Side-chain replacements in a minibinder for the ribonuclease P protein component

The target is the ribonuclease P protein component from Pseudomonadota.

Target sequence: MAPARHGLSKSLRLLAPRDFAAVMKHGLRSRDEYFSIAARPNGLGHARLGLAISRRAAAAAVTRNRLKRQVRESFRHMRNGLASVDLVVMAQPAAAHAPGEQLRASLNRHWERITKQCRESSFH

Starting binder sequence: DNDDKLGLQVLAADIKRDPAKKTVRAKLRLRLDGKVQEFDTYGSEESMAFDPKENVAMPLIPDADGEELLVRIQEKDGKYSVDVFDTA

Structure prediction before any mutation:
């Protein structure tokens, strides 16, 4: 029952460059003013999160840590409702100065869109 | 920006690929949050997420504190573009 701010277990994270590249190259996209998220079915029975918080988009370490914490916390709360997808979350420059409430609302809309998109893309 | 207030400054970058072996080597000298670190990473084109059309490599590299960074390195006409992403 570890708290969200200590991160996610390694089984819930993307850990390899090829996994990041596969999601970025072949994933379904969801984009708004704060985040760009790519998602790719993985077959693992659960979702995995990859963060890609650019140091050019958010130069200050405190800002990057805030964005990472917001994304991890949102993912953790929603992951049981997500499809079995690998996710890459990139922050847009506007996210660096956005209030936490707006970031959380944006992420929640992304999770909903991705779940719908993955269900509609399922092969039967 | 060399004065991006502790984020990223690229001091040196180089990509060398061996198309016959399908390998890529990336050498970097970066200032990360004020601290200079050097990296020399090597792998297959797949493990480096190399895109030959864009001449981009995207390895994961641990910094001196053990934090995993995703680094995107592109070479075009002898010039290098580098971006660094926090992944944890």
């Amino acid at each position: 029952m570890a708290p969200a701010r200590h991160g996610l277990s390694k089984s819930l994270r993307l850990l390899a460059p090829r996994d990041f590249a596969a999601v970025m190259k072949h994933g379904l996209r969801s984009r708004d003013e704060y985040f760009s998220i790519a998602a790719r079915p993985n077959g693992l029975g659960h979702a995995r999160l990859g963060l890609a918080i650019s140091r050019r988009a958010a130069a200050a370490a405190v800002t990057r840590n805030r964005l990472k914490r917001q994304v991890r916390e949102s993912f953790r709360h929603m992951r049981n409702g997500l499809a079995s997808v690998d996710l890459v979350v990139m922050a847009q420059p506007a996210a660096a100065h956005a209030p936490g409430e707006q970031l959380r609302a944006s992420l929640n809309r992304h999770w909903e869109r991705i779940t719908k998109q993955c269900r509609e893309s399922s092969f039967h | 920006d060399n004065d991006d207030k502790l984020g990223l400054q690229v001091l040196a970058a180089d990509i060398k690929r061996d198309p016959a072996k399908k390998t890529v080597r990336a050498k970097l000298r970066l200032r990360l949050d004020g601290k200079v670190q050097e990296f020399d990473t090597y792998g297959s084109e797949e493990s480096m997420a190399f895109d030959p059309k864009e001449n981009v490599a995207m390895p994961l590299i641990p910094d001196a504190d053990g934090e995993e960074l995703l680094v995107r390195i592109q070479e075009k006409d002898g010039k290098y573009s580098v971006d660094v992403f926090d992944t944890a």

The structures and binding effects described here are all computed, so they are plausible estimates and not measurements.

1. Ile15→Met/Ala88→Gln gives a better predicted binder than the starting design and becomes the incumbent. Binder position 15, in the first strand, has no lasting contact with the target before or after. At the C-terminus, Gln88 keeps the backbone hydrogen bond that alanine makes to target Arg72. These unchanged contacts do not explain the gain.

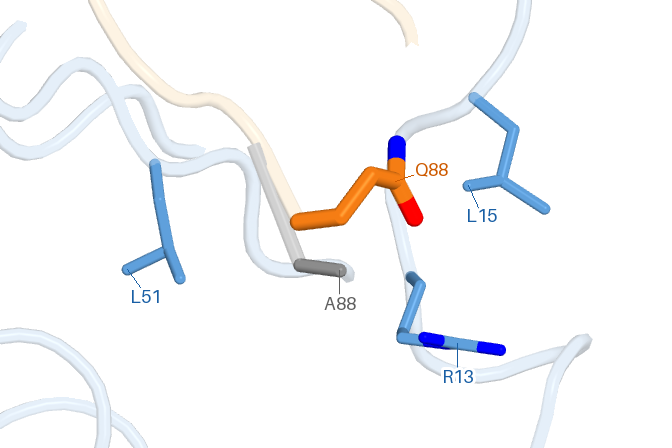
Ala88→Gln near target Arg13, Leu15 and Leu51, with the old side chain in gray, the new one in orange and target residues in blue. Here and below, any dashes link polar atoms that lie close in one sampled model; the discussion ignores those that don't recur across predictions.

2. Asp33→Trp/Asp86→Lys is a far poorer predicted binder and is discarded. In the incumbent, the loop residue Asp33 forms salt bridges with target Arg55 and Arg64, while Asp86, in the seventh strand, pairs with those arginines and Lys68. The variant cannot be placed reliably on the target. Removing both carboxylates and bringing a lysine to this basic patch probably turns attraction into repulsion.

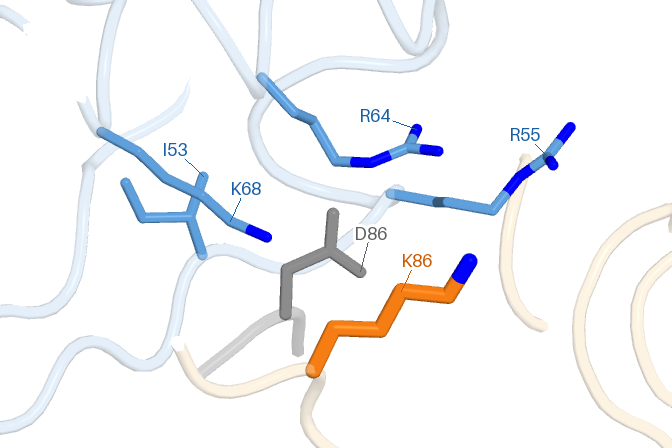
Asp86→Lys with target Ile53, Arg55, Arg64 and Lys68.

3. With Tyr42→Glu/Leu60→Tyr, the design is a better predicted binder, and both replacements are carried forward. Position 42, in the third strand, stays clear of the target. In the fifth strand, Leu60 rests against target Ala16, Pro17 and Phe20, whereas Tyr60 lies against Leu15 and Pro17 and hydrogen-bonds to the Leu15 backbone. Binder Leu69 also gains contact with target Arg55, and binder Leu70 with Pro17. Tyrosine plausibly suits this site by combining a nonpolar ring with a polar tip, although Glu42 may contribute.

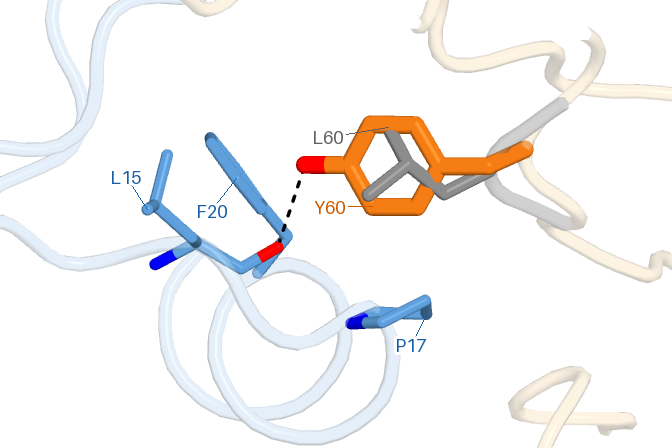
Leu60→Tyr with target Leu15, Pro17 and Phe20, the old binder superimposed on the new pose.

4. Leu69→Glu/Asp83→Phe is a comparable predicted binder, so the incumbent stays. In the sixth strand, Glu69 exchanges leucine's nonpolar contact with target Arg55 for a salt bridge. In the seventh, Phe83 only grazes target Arg56, giving up the aspartate's salt bridge to it and hydrogen bond to Ser54. Arg55 also loses its pairing with binder Asp86 but gains contacts with binder Gly7, Leu8 and Leu32. The gains and losses may roughly cancel.

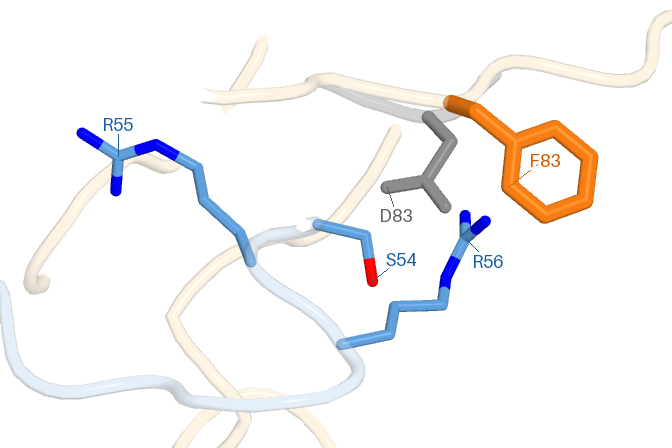
Asp83→Phe with target Ser54, Arg55 and Arg56.

5. Glu46→Met/Asp86→Arg yields a much poorer predicted binder and is set aside. The incumbent's loop residue Glu46 pairs with target Arg18, and its Asp86 with Arg55, Arg64 and Lys68. Without these acids, no dependable binding arrangement emerges. Methionine cannot form a salt bridge, and arginine at 86 would face like charges, so either replacement could be harmful.

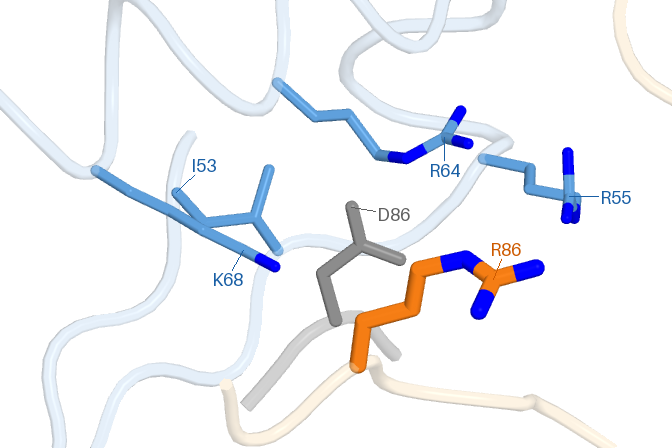
Asp86→Arg beside target Ile53, Arg55, Arg64 and Lys68.

6. Glu67→Trp/Leu70→Val, both in the sixth strand, makes a far poorer predicted binder, and neither is retained. Position 67 has no persistent target contact in either form. Leu70 spans target Pro17 and Phe20, but the shorter valine reaches only Phe20. Binder Ala49, Asp51 and Met58 also lose their respective contacts with target Pro17, Lys25 and Ala21. An underfilled hydrophobic site may loosen the fit along this helix, though an indirect effect of tryptophan is possible.

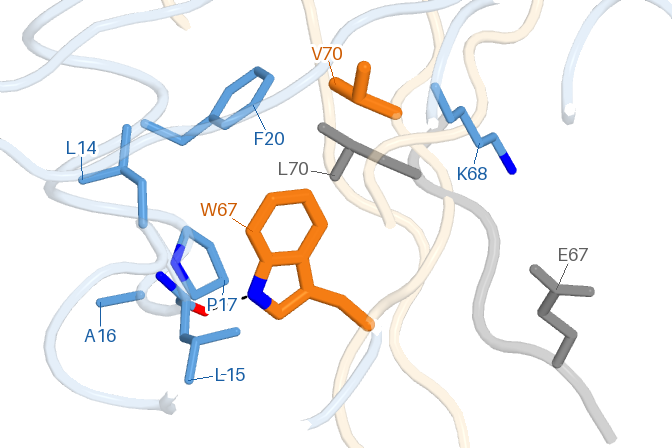
Leu70→Val/Glu67→Trp with target Leu14, Leu15, Ala16, Pro17, Phe20 and Lys68.

7. Tyr60→Phe/Gln88→Ala is a poorer predicted binder and is dropped. Phe60 touches target Leu15, Ala16, Pro17 and Phe20 but lacks the hydrogen bond to the Leu15 backbone. Ala88 gives up a hydrogen bond that glutamine makes to target Arg13 in this comparison, meets His6, and moves its backbone bond from Arg72 to Lys68. Binder Ala49 also leaves Pro17. Broader nonpolar contact apparently fails to repay the lost polar interactions.

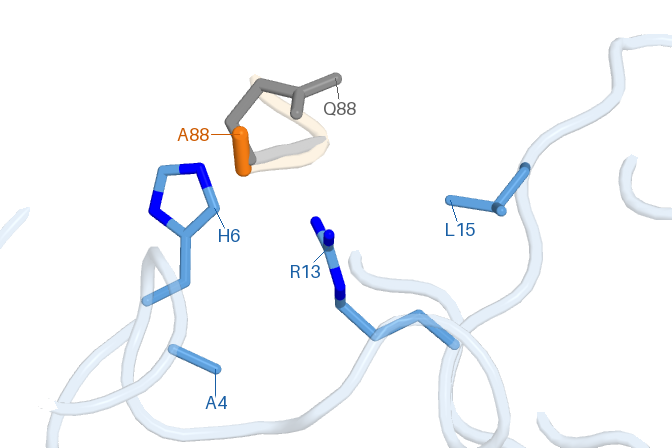
Gln88→Ala with target Ala4, His6, Arg13 and Leu15.

8. Asp83→Lys/Phe85→Thr produces a much poorer predicted binder, leaving the incumbent in place. Both positions lie in the seventh strand, where Asp83 engages target Ser54 and Arg56 and Phe85 covers Ala52, Ile53 and Ser54. The variant's position on the target is uncertain. Lysine probably repels Arg56, and threonine offers much less nonpolar surface than the ring, but their effects cannot be separated.

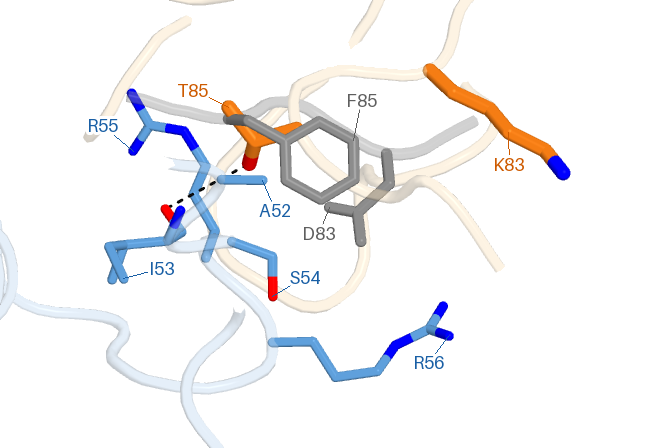
Phe85→Thr/Asp83→Lys with target Ala52, Ile53, Ser54, Arg55 and Arg56.

9. A better predicted binder results from Lys53→Glu/Pro62→Lys, which becomes the incumbent. Binder Lys53, in a loop, has no regular partner on the target, whereas Glu53 forms a salt bridge with target Lys25. Nearby, binder Asp51 now also rests against that lysine. Position 62, in the fifth strand, remains out of contact. The charge reversal at 53 is the likelier source of the gain, since it complements a basic side chain.

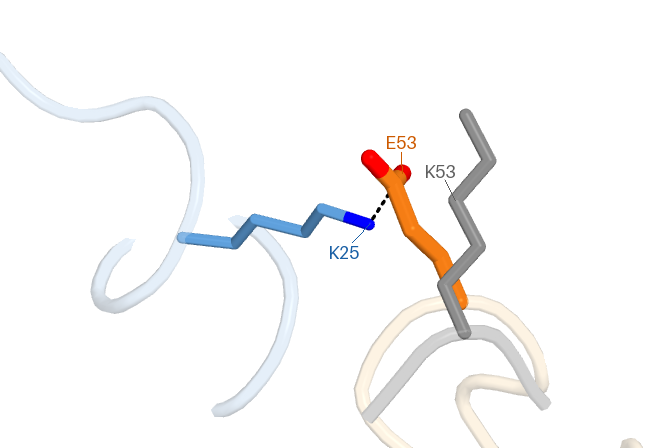
Lys53→Glu with target Lys25.

10. Leu8→Phe/Ala49→Ser, in two binder loops, is a poorer predicted binder and is not kept. Phe8 extends leucine's contact with target Arg56 to include Arg55. Ser49, however, leaves the alanine's place against target Pro17 and only brushes Ala21 and Lys25. Binder Asp51 and Glu53 lose their salt bridges to Lys25, and Met58 loses Ala21. The polar serine may unseat this loop at a cost greater than any benefit from the ring.

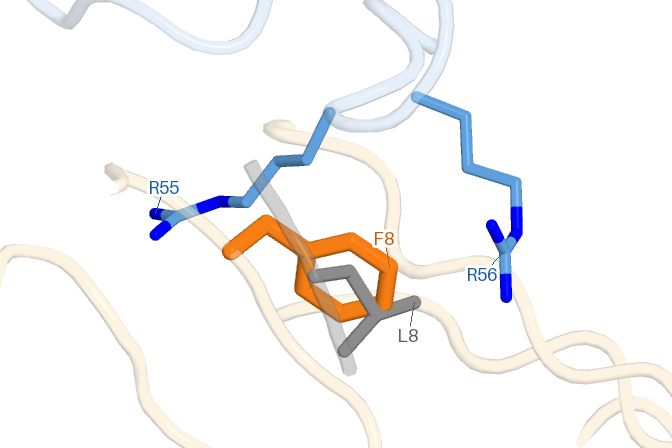
Leu8→Phe with target Arg55 and Arg56.

11. Leu8→Tyr/Leu70→Glu proves a far poorer predicted binder and is rejected. The original leucines lie against target Arg56 and against Pro17 and Phe20, respectively, and the variant has no trustworthy placement. Because a similar ring at position 8 preserves a pose in variant 10, suspicion falls mainly on Glu70. It would put a charge against nonpolar residues that cannot compensate it.

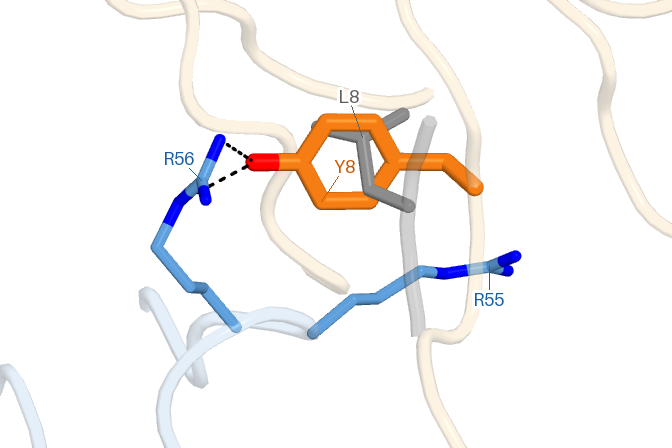
Leu8→Tyr beside target Arg55 and Arg56.

12. With Tyr60→Lys/Gln88→Asp, the design is a poorer predicted binder, and the incumbent stands. Lys60 still hydrogen-bonds to the backbone of target Leu15 and touches Pro17, but loses the ring's close fit against Leu15. Asp88 gains a salt bridge to target Arg13 while its backbone bond shifts from Arg72 to Lys68. Together with variant 7, this suggests that position 60 benefits from having both ring and donor, although position 88 changes in each case.

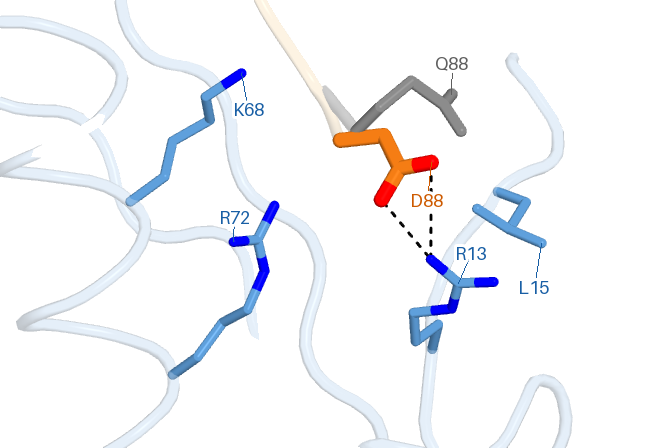
Gln88→Asp with target Arg13, Leu15, Lys68 and Arg72.

13. Leu8→Pro/Gln88→Glu also gives a poorer predicted binder and is discarded. Pro8 contacts target Arg55 in place of Arg56. Glu88 pairs with target Arg5, lies against Leu15 and directs its backbone bond to Lys68 instead of Arg72. Binder Thr87 gains contact with target Leu51, but binder Asp83 loses its hold on Ser54 and Arg56. Weaker support around Arg56 may outweigh the new terminal salt bridge.

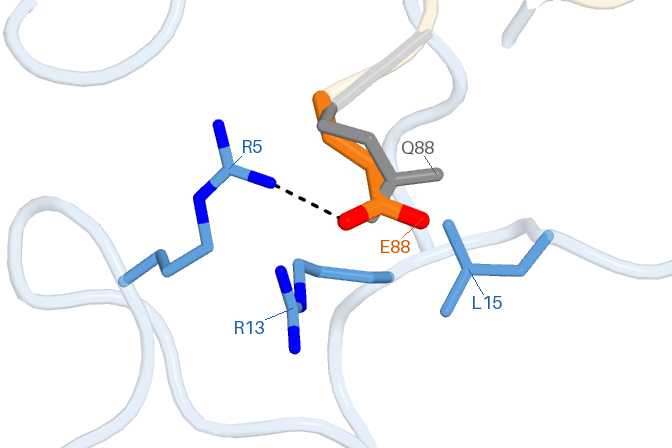
Gln88→Glu with target Arg5, Arg13 and Leu15.

14. Glu46→Gly/Leu70→Met is a much poorer predicted binder, and neither replacement is adopted. Glycine abolishes the salt bridge to target Arg18, leaving only marginal contact. Met70 keeps target Phe20 but misses Pro17, as valine does, and binder Asp51 no longer rests against Lys25. Hydrophobicity alone may be insufficient at 70, where leucine's shape seems to fit, but the lost acid could also account for the decline.

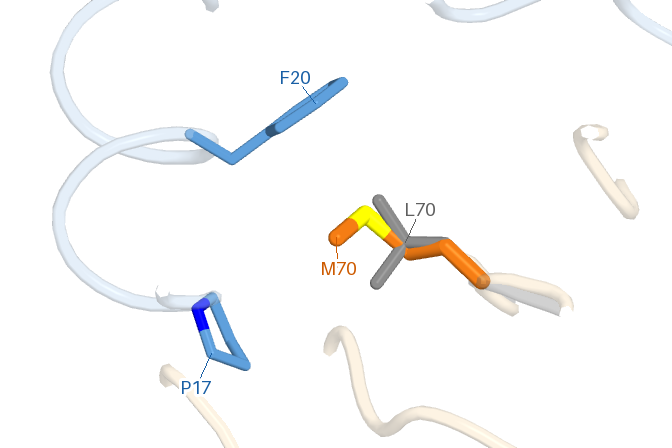
Leu70→Met with target Pro17 and Phe20.

15. Gly7→Asn/Gln88→His is an equivalent predicted binder and does not displace the incumbent. In the N-terminal loop, Gly7 skims target Arg55 and Ala59, and Asn7 skims only Ala59. His88 lies against target Leu15, with its backbone bonded to Lys68 instead of Arg72, while binder Asp33 gains a salt bridge to Arg64. The backbone bond to Arg72 therefore appears dispensable, at least in this setting.

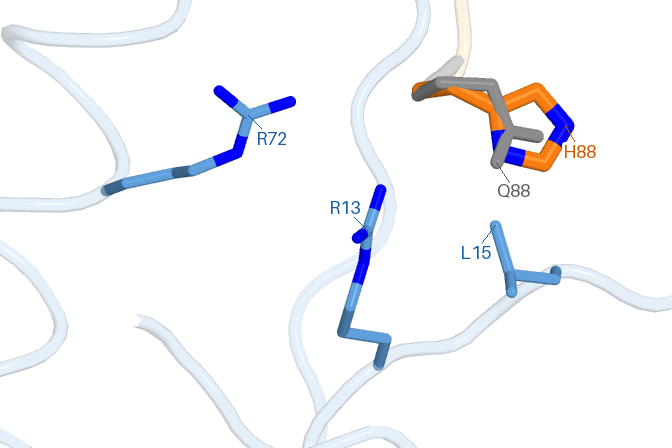
Gln88→His with target Arg13, Leu15 and Arg72.

16. Lys5→Tyr/Glu46→Asp leaves the design about as good a predicted binder, and the incumbent is retained. Either residue at loop position 5 makes only glancing contact with target Ala59. Asp46 preserves the salt bridge to target Arg18 despite its shorter reach. The negative charge at 46 thus seems to matter more than the length of the side chain.

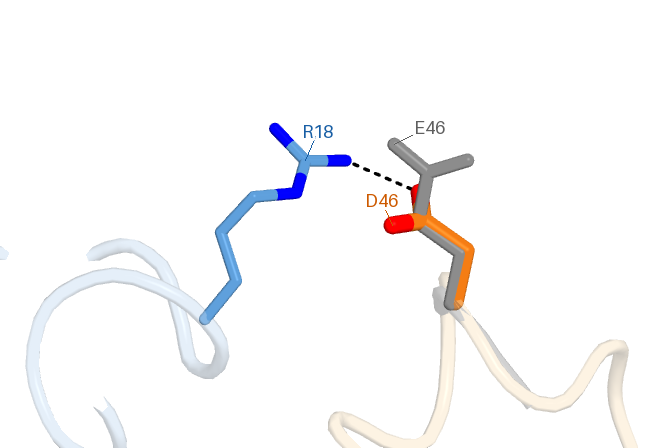
Glu46→Asp with target Arg18.

17. Gly7→Asp/Glu53→Lys makes a poorer predicted binder and is set aside. Asp7 settles against target Ala59 without finding a charged partner, and binder Glu46 gains closer contact with Arg18. Restoring lysine at 53 removes that position's salt bridge to target Lys25. The result agrees with variant 9 in favoring glutamate here, although neither variant changes position 53 alone.

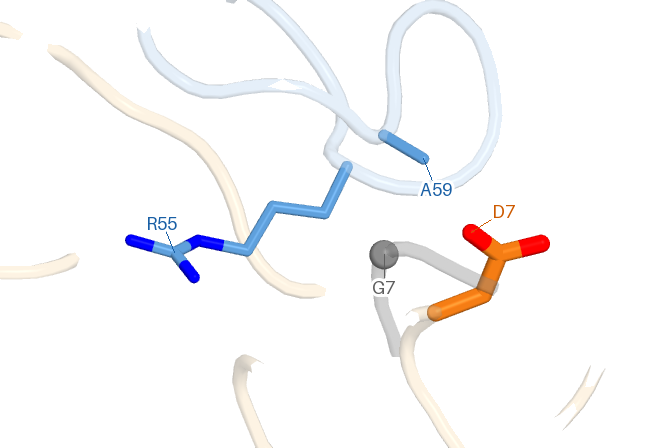
Gly7→Asp with target Arg55 and Ala59.

18. A far poorer predicted binder comes from Asp83→Arg/Asp86→Ile, which is not carried forward. Arg83 loses the aspartate's contacts with target Ser54 and Arg56. Ile86 keeps the backbone pairing with target Ile53 and still touches Arg64 and Lys68, but can form no salt bridges. Binder Glu67 and Leu32 now meet Arg55, Leu6 replaces Leu8 against Arg56, and contacts with target Met24 and Lys25 are lost. Strand pairing apparently cannot make up for the missing acids.

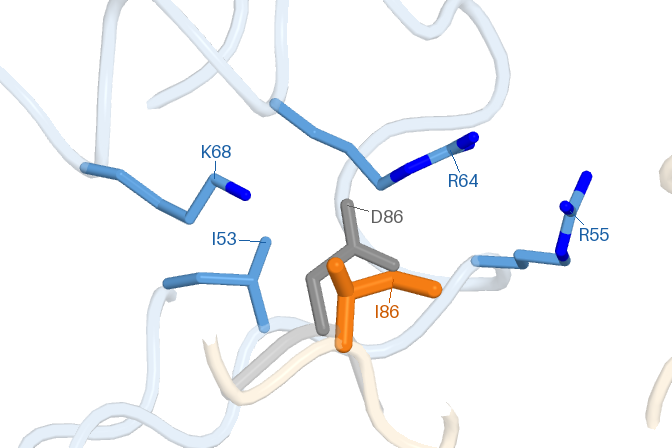
Asp86→Ile with target Ile53, Arg55, Arg64 and Lys68.

19. Glu46→Tyr/Glu53→Trp is a much poorer predicted binder and is dropped. Tyr46 abandons the salt bridge to target Arg18 and lies against Lys25, while Trp53 loses the bridge to Lys25 and finds no stable partner. Binder Ala49 and Asp51 also disengage from Pro17 and Lys25. New contacts from binder Gly7 and Leu8 around target Arg55 and Ala59 do not compensate, suggesting that aromatic bulk is a weak substitute for charge along this helix.

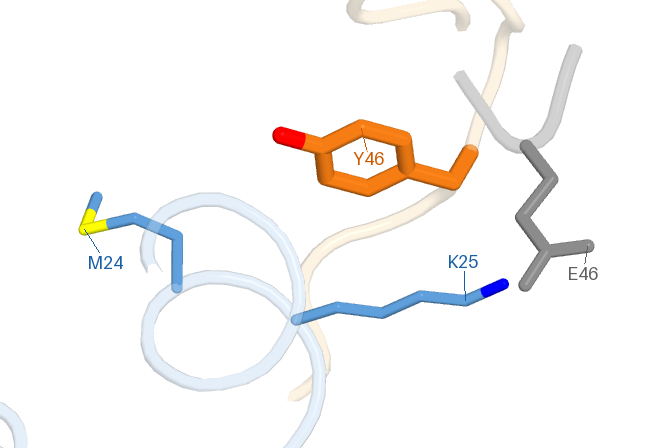
Glu46→Tyr with target Met24 and Lys25, the old binder superimposed on the new pose.

The best design overall is variant 9, which carries Ile15→Met/Tyr42→Glu/Lys53→Glu/Leu60→Tyr/Pro62→Lys/Ala88→Gln. It is a far better predicted binder than the starting design, and its interface is modelled with confidence.

Final binder sequence: DNDDKLGLQVLAADMKRDPAKKTVRAKLRLRLDGKVQEFDTEGSEESMAFDPEENVAMPYIKDADGEELLVRIQEKDGKYSVDVFDTQ

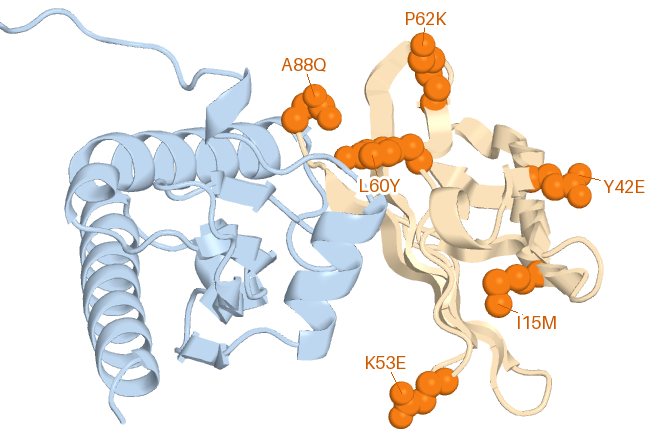
The whole final complex, with the target in pale blue, the binder in pale orange and side chains that differ from the start as orange spheres.

The predictions favor a binder whose seventh strand runs alongside target residues 52 to 56, with backbone hydrogen bonds from Val82 to Arg56, Val84 to Arg55 and Asp86 to Ile53. On this strand, Phe85 supplies a large nonpolar surface and Asp83 engages target Ser54 and Arg56, although its loss is tolerated alongside Glu69. Asp86 meets the basic cluster of Arg55, Arg64 and Lys68, supported by binder Asp33.

Along the target helix bearing Pro17 to Lys25, the predictions favor nonpolar contacts bordered by acids. Leucine suits binder position 70 against Pro17 and Phe20, with Ala49 and Met58 nearby, and tyrosine at 60 offers both a ring and a hydrogen bond to target Leu15. Either acid serves at 46 opposite Arg18, while Asp51 and Glu53 pair with Lys25. Binder positions 5, 7 and 88 appear more permissive, though acids at 7 or 88 come with poorer predictions.

Because the replacements are paired, these preferences remain inferences. The predictions argue most against positive charge at binder positions 83 and 86, loss of the acids at 46, 53 or 86, and a smaller, differently shaped or charged side chain at 70.